User: The target is a DUF2384 domain-containing protein from Acaryochloridaceae.

Target sequence: MLNLPDSFDRFLTPEECAQIDQTLLPARDRFSIRIAVYSWRYLQEVSQGLGIGIAELQPQQIEDWLRQDSSLQANELADESFMDLFGRLLISSLVPLHKIAQQDSVEIEALTLPQIISWFENQVKATL

Starting nanobody, numbered sequentially: QVQLVESGGGVVQTGDSLMLSCTVSGHTDDVGLVGWFRQTPRKQREFVAAILGEDIYLIYGNSVKGRFTVSRDNAKNMVYLRMNSLKPEDTAVYFCAVNLGPFFVFIWVPENYYWGQGTQVTVSS

Computed backbone of the complex, before any changes:
């Protein structure tokens, strides 16, 4: 029984998913928020495991962590192409996470879901 | 608009080094990704290297890690690809690429890239 898409959902609570869905943003933007929140949570695990702040993580450290993550390796749907894309998404998520943290003068680890959502909402409004 | 012009391609021998340059001109305030891709005649365009954010993160394709280095000179609006220990398998047309915009998930979607016209690199055995 191969039901491990759940590995991507294990860091998001039903309440968090509902908060994102209630934003009334287009589906594309809500998807981006979900990936950003998941990435933020995953990177906290990497940071805690390596003893390195999220802002100081390097791409190779993130990629090495992913290759050793047994929960992802057990997922039959997580082939090599998926792992490459997921690694690039995690690394890419650091760009908005740095910007949000800098804007609010906090560490990335101290971000809250409302801060992340608000930043994406403001990006959409700025393009209108 | 953004315009990209590559230079530095040519014919070299296995083991040689080569540096490609890309002039990036136009409106660049919102660059999310700038980097290099390559294409051989029978294959889809392959990711080579990229710079994300303001030079914070460098990402490399698995086939070039340890041999290639991407860098940027923002004062000159130039992006570079230094290629060391070249192999015949590196023979390709190399393209400079830029993706604009803040939505990080979609910076890997090539349909929205600005592309240069490409520069040929040929590595002889």

Expert: Every structure and binding outcome here is a prediction, with no measured affinity behind it.

User: What does P102D do in the first round?

Expert: The binder's Pro102, in CDR3, only grazes target Gln123. The mutant is predicted to bind more tightly and becomes the running best. Asp102 has no steady partner in this model, so contacts don't explain the gain.

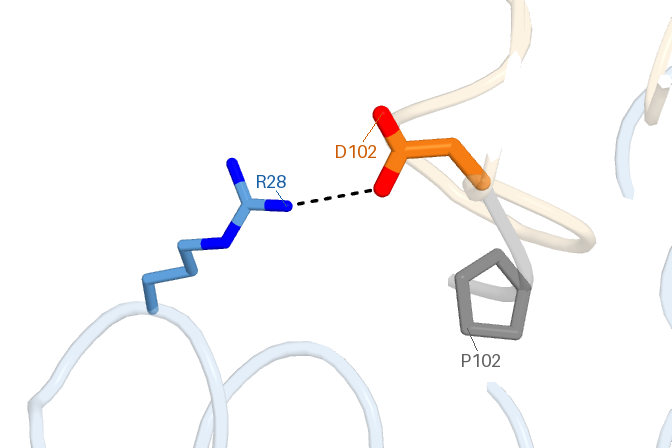
P102D near target Arg28, with old side chains gray, new ones orange and target residues blue. The close-ups each come from a single predicted structure, whose polar contacts are dashed; the description keeps to bonds found in a majority of the models.

User: What about Y57W with L58V, in CDR2?

Expert: Tyr57 packs against target Pro59, Ile91, Leu94 and Val95 and hydrogen-bonds to His98, while Leu58 brushes Pro59. The pair is computed to be strongly unfavorable and is dropped. No reliable pose emerges. Tryptophan may fit the tyrosine site poorly, but its effect isn't isolated.

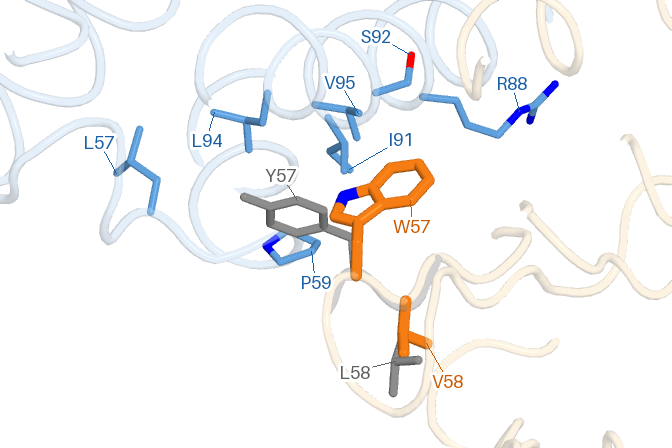
Y57W and L58V overlaid on the earlier pose, near target Pro59, Ile91 and Leu94.

User: And F103L with E111D, in CDR3?

Expert: Phe103 rests on target Val95, and Glu111 has no lasting contact. Predicted binding is tighter, so both join the running best. Leu103 lies against target Arg28, Asp29 and Phe120, the binder's Phe104 gains target Ser32, and Asp111 stays unengaged. Leucine may let the loop settle better, though either mutation could contribute.

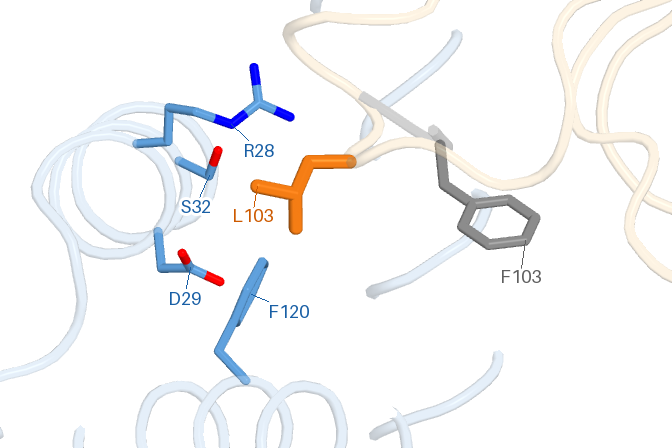
F103L beside target Arg28, Asp29, Ser32 and Phe120.

User: How does I59Q fare?

Expert: Ile59, in CDR2, packs against target Ile91. This mutant is predicted to bind far more weakly and is discarded. Its placement is uncertain, but a polar amide probably substitutes poorly in a contact between two hydrocarbon side chains.

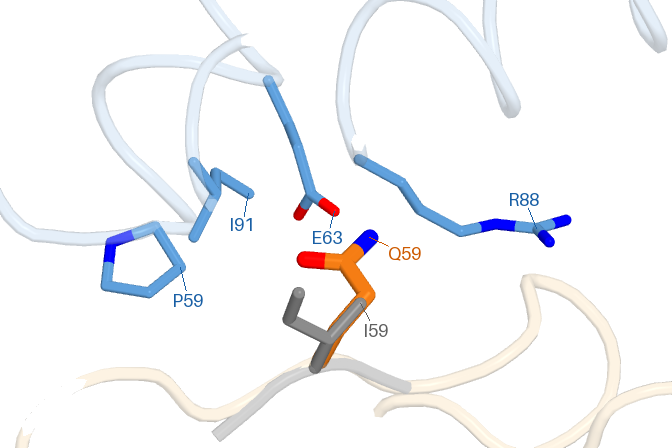
I59Q overlaid on the earlier pose, near target Arg88 and Ile91.

User: What about I59F with D102Y?

Expert: Ile59 meets target Ile91, and in the running best Asp102 now forms a salt bridge with target Arg28. The combination is computed to be very unfavorable, so neither is kept. There is no dependable pose. Removing the charge, crowding Ile91 or both could be responsible.

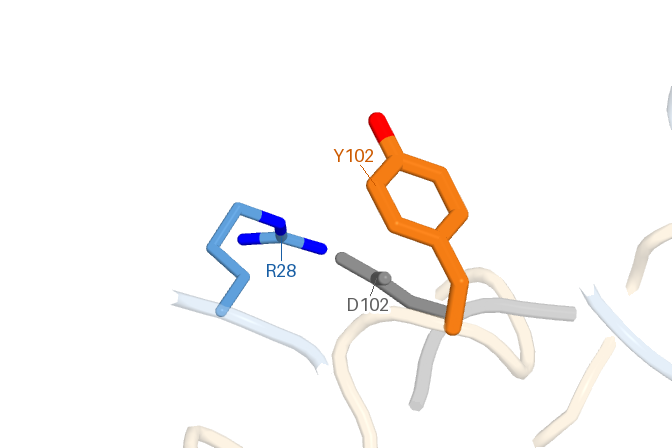
D102Y overlaid on the earlier pose, near target Arg28.

User: And F106A with W108G?

Expert: In CDR3, Phe106 lies against target Arg28, while Trp108 packs against Arg88 and hydrogen-bonds to Ser92. Predicted binding is much weaker, and the running best stands. No convincing complex forms. Aromatic rings pack well along arginine, so losing both likely costs support, and glycine may also loosen the loop.

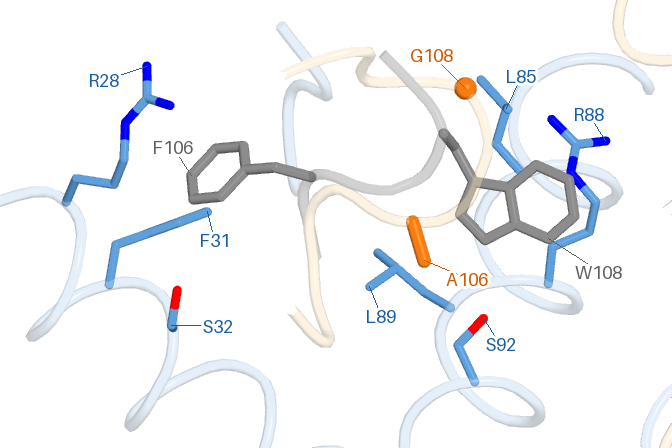
F106A and W108G near target Arg28, Arg88 and Ser92.

User: What happens with Y57R and D102N?

Expert: Tyr57 covers the target patch from Pro59 to His98, and Asp102 pairs with target Arg28. The variant is predicted to bind far more weakly and is set aside. The pose shifts: Arg57 keeps target Pro59 and Leu94 and hydrogen-bonds to the backbone of Ala55 and Leu57, while Asn102 meets Trp119, Phe120 and Gln123. Binder framework residues Phe47, Asn62 and Lys65 lose target Arg88, Asp84 and Glu63, respectively. The new contacts apparently cannot replace the old.

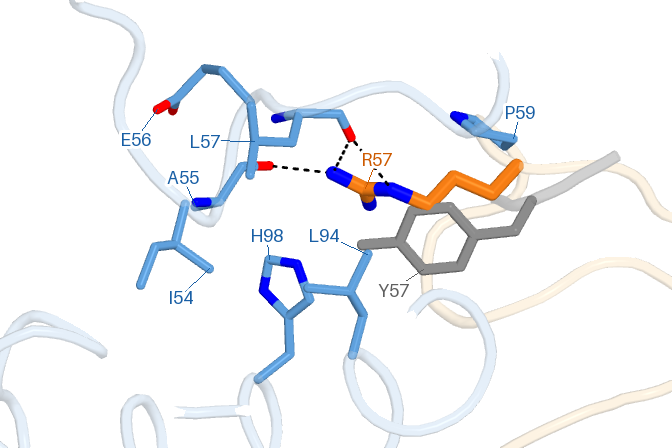
Y57R near target Ala55, Leu57, Pro59 and Leu94.

User: What does F104L do?

Expert: Phe104, in CDR3, touches target Ser32, Ile35, Ala36, Ser92, Ser93, Pro96 and Phe120. The mutation is computed to be unfavorable, so phenylalanine stays. Leu104 misses Ser32, Pro96 and Phe120, suggesting it underfills the site. The binder's Asp102 also trades target Arg28 for Lys99, and Leu103 loses Arg28 and Asp29.

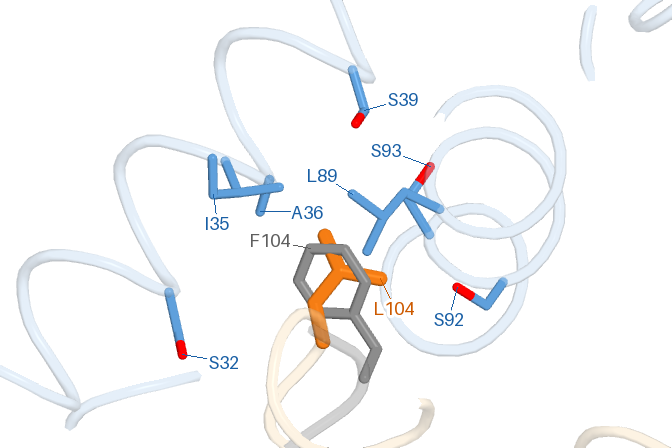
F104L among target Ile35, Ala36, Ser92 and Ser93.

User: And L103Y with W108T?

Expert: Leu103 contacts target Arg28, Asp29 and Phe120, and Trp108 engages Arg88 and Ser92. Much weaker binding is predicted, and both are dropped. In a shifted pose, Tyr103 meets target Val95, Pro96, Lys99 and Trp119, while Thr108 holds nothing steadily. The binder's Val105 leaves target Phe31, Ser32 and Ile35. A bulkier 103, a smaller 108 or both may unseat the loop.

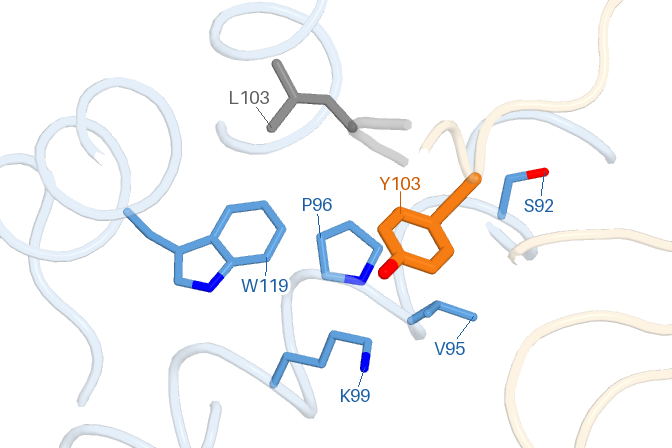
L103Y near target Val95, Pro96, Lys99 and Trp119.

User: What about D55L, in CDR2?

Expert: Asp55 has no steady target partner. Predicted binding is essentially unchanged, and the mutation isn't adopted. Leu55 reaches target Val95 and His98, and the binder's Phe104 backbone hydrogen-bonds to target Ser92. Why these additions bring no gain is unclear.

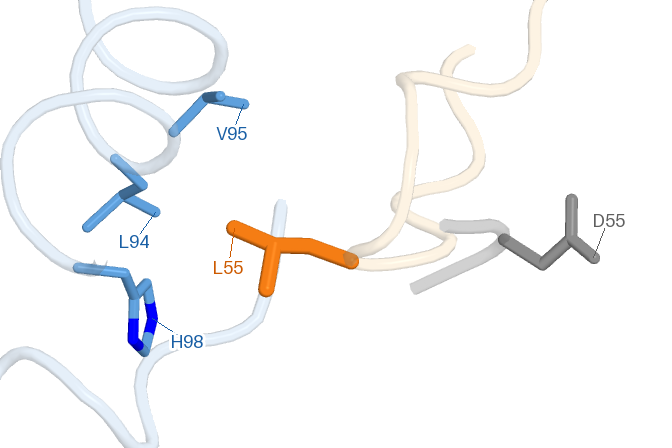
D55L beside target Leu94, Val95 and His98.

User: How does I59W compare?

Expert: Ile59's partner is target Ile91. The mutant is predicted to bind more weakly, so isoleucine remains. Trp59 spreads across target Pro59, Glu63, Arg88 and Ile91, hydrogen-bonding to Glu63, and the binder's Lys65 gains target Gln60. However, binder Phe47, Leu52 and Tyr57 lose target Arg88, Ser92 and Ile91, respectively. The large ring seems to displace its neighbors.

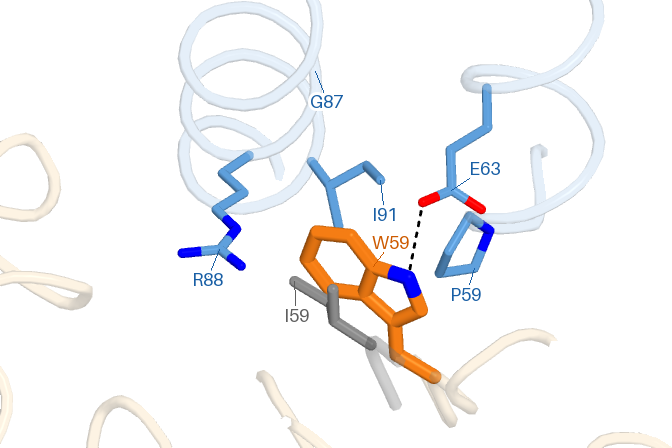
I59W among target Pro59, Glu63, Arg88 and Ile91.

User: And L52M with F106Y?

Expert: Leu52, in CDR2, sits against target Ser92, and Phe106 against Arg28. The pair is computed to be about neutral, leaving the running best as it is. Met52 and Tyr106 keep the same partners, probably because one remains nonpolar and the other aromatic.

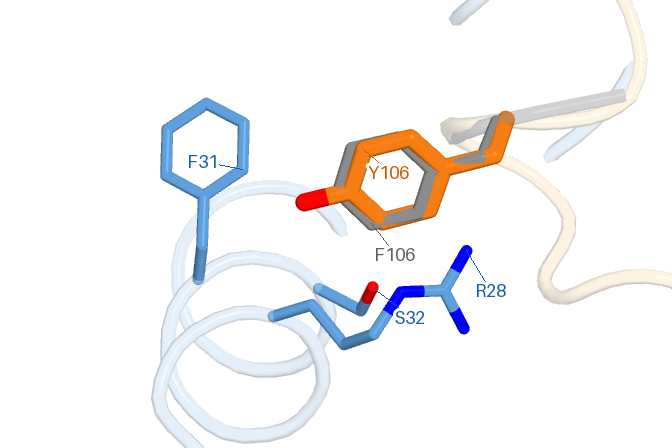
F106Y near target Arg28, Phe31 and Ser32.

User: What about L103P with F106I?

Expert: Both original residues touch target Arg28, and Leu103 also meets Asp29 and Phe120. This variant is predicted to bind far more weakly and isn't kept. Its pose is unreliable. Proline may distort the loop, and isoleucine lacks a flat face for arginine, but their effects can't be separated.

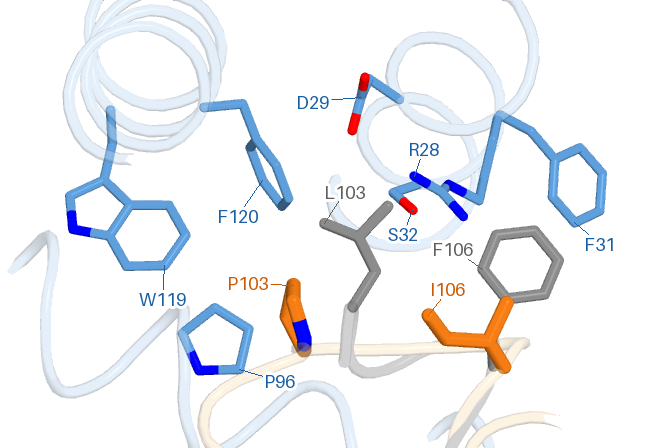
L103P and F106I near target Arg28, Asp29 and Phe120.

User: What does Y57T do?

Expert: Tyr57 spans target Pro59, Ile91, Leu94, Val95 and His98, hydrogen-bonding to the histidine. The mutation is computed to be highly unfavorable, so tyrosine stays. No trustworthy pose results. Together with the tryptophan and arginine variants, this suggests the site needs tyrosine's particular ring shape and hydroxyl reach.

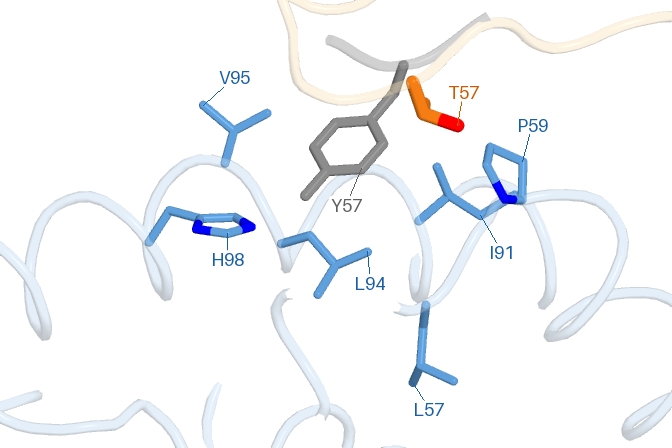
Y57T overlaid on the earlier pose, near target Pro59, Ile91, Leu94 and His98.

User: And G32N with I107F?

Expert: Gly32, in CDR1, makes no steady contact, and Ile107, in CDR3, just skims target Ser92. The pair is computed to be favorable and enters the running best. Phe107 packs against target Ser92 and Val95, the binder's Leu52 gains target Ile91, and Asn32 remains unengaged. The ring plausibly fills spare space, though Asn32 could help indirectly.

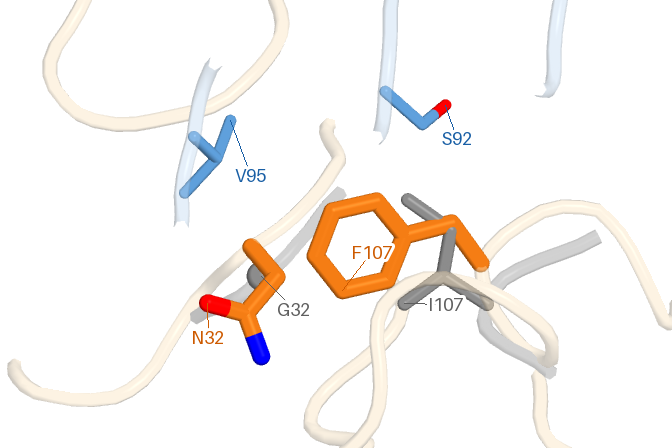
G32N and I107F, with target Ser92 and Val95.

User: What about L52Q with I59T?

Expert: Leu52 touches target Ile91 and Ser92, and Ile59 also meets Ile91. Predicted binding is far weaker, so both are rejected. Gln52 packs against and hydrogen-bonds to Ser92 but loses Ile91, which Thr59 retains. The binder's Tyr57 gains target Val95, while Asp102 loses its bridge to target Arg28. More polar side chains likely cover Ile91 less well.

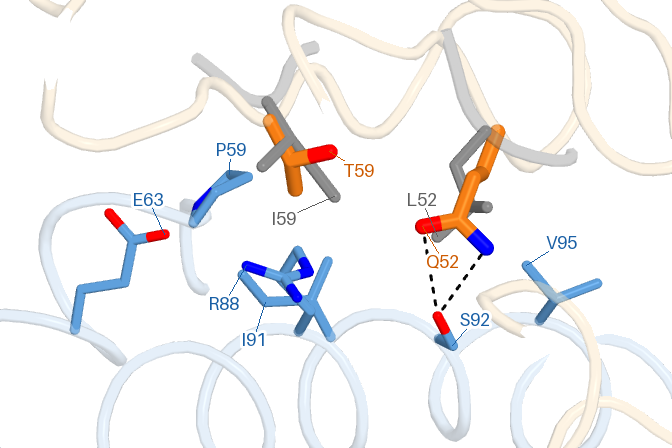
L52Q and I59T near target Ile91, Ser92 and Val95.

User: Which design is best overall, and what does this target want?

Expert: The best carries G32N, P102D, F103L, I107F and E111D. It is predicted to bind far more tightly than the start, with a confidently modelled interface.

Final sequence: QVQLVESGGGVVQTGDSLMLSCTVSGHTDDVNLVGWFRQTPRKQREFVAAILGEDIYLIYGNSVKGRFTVSRDNAKNMVYLRMNSLKPEDTAVYFCAVNLGDLFVFFWVPDNYYWGQGTQVTVSS

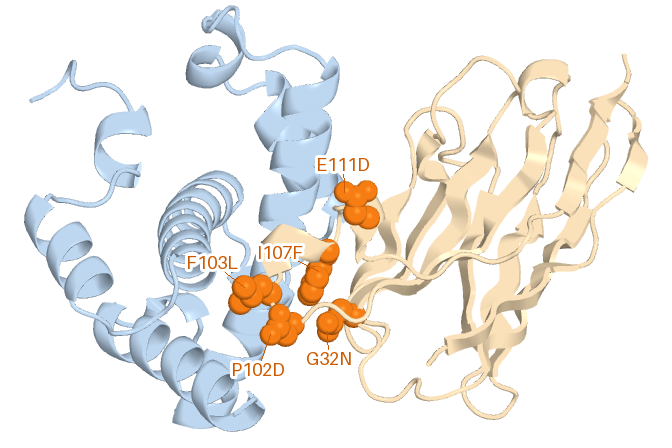
The final complex, with the target pale blue, the binder pale orange and mutated side chains as orange spheres.

The predictions favor a largely hydrophobic CDR3 against the target's helices. That means Phe104 filling the site between target Ile35, Pro96 and Phe120, flanked by Leu103 and Val105. It also means aromatic rings at binder positions 106, 107 and 108, facing target Arg28, Val95 and Arg88, respectively. Aspartate suits position 102, near target Arg28.

In CDR2, they favor Tyr57 reaching target His98, with medium-sized nonpolar residues at 52 and 59 around target Ile91. In the framework, Phe47 meets target Arg88 and Lys65 pairs with target Glu63, though neither was varied.

They argue against replacing Tyr57, shrinking Phe104 or Trp108, and putting polar or bulky residues at 59, although the evidence for Trp108 comes only from paired mutations. Extra contacts alone don't ensure tighter predicted binding, especially when they displace existing ones.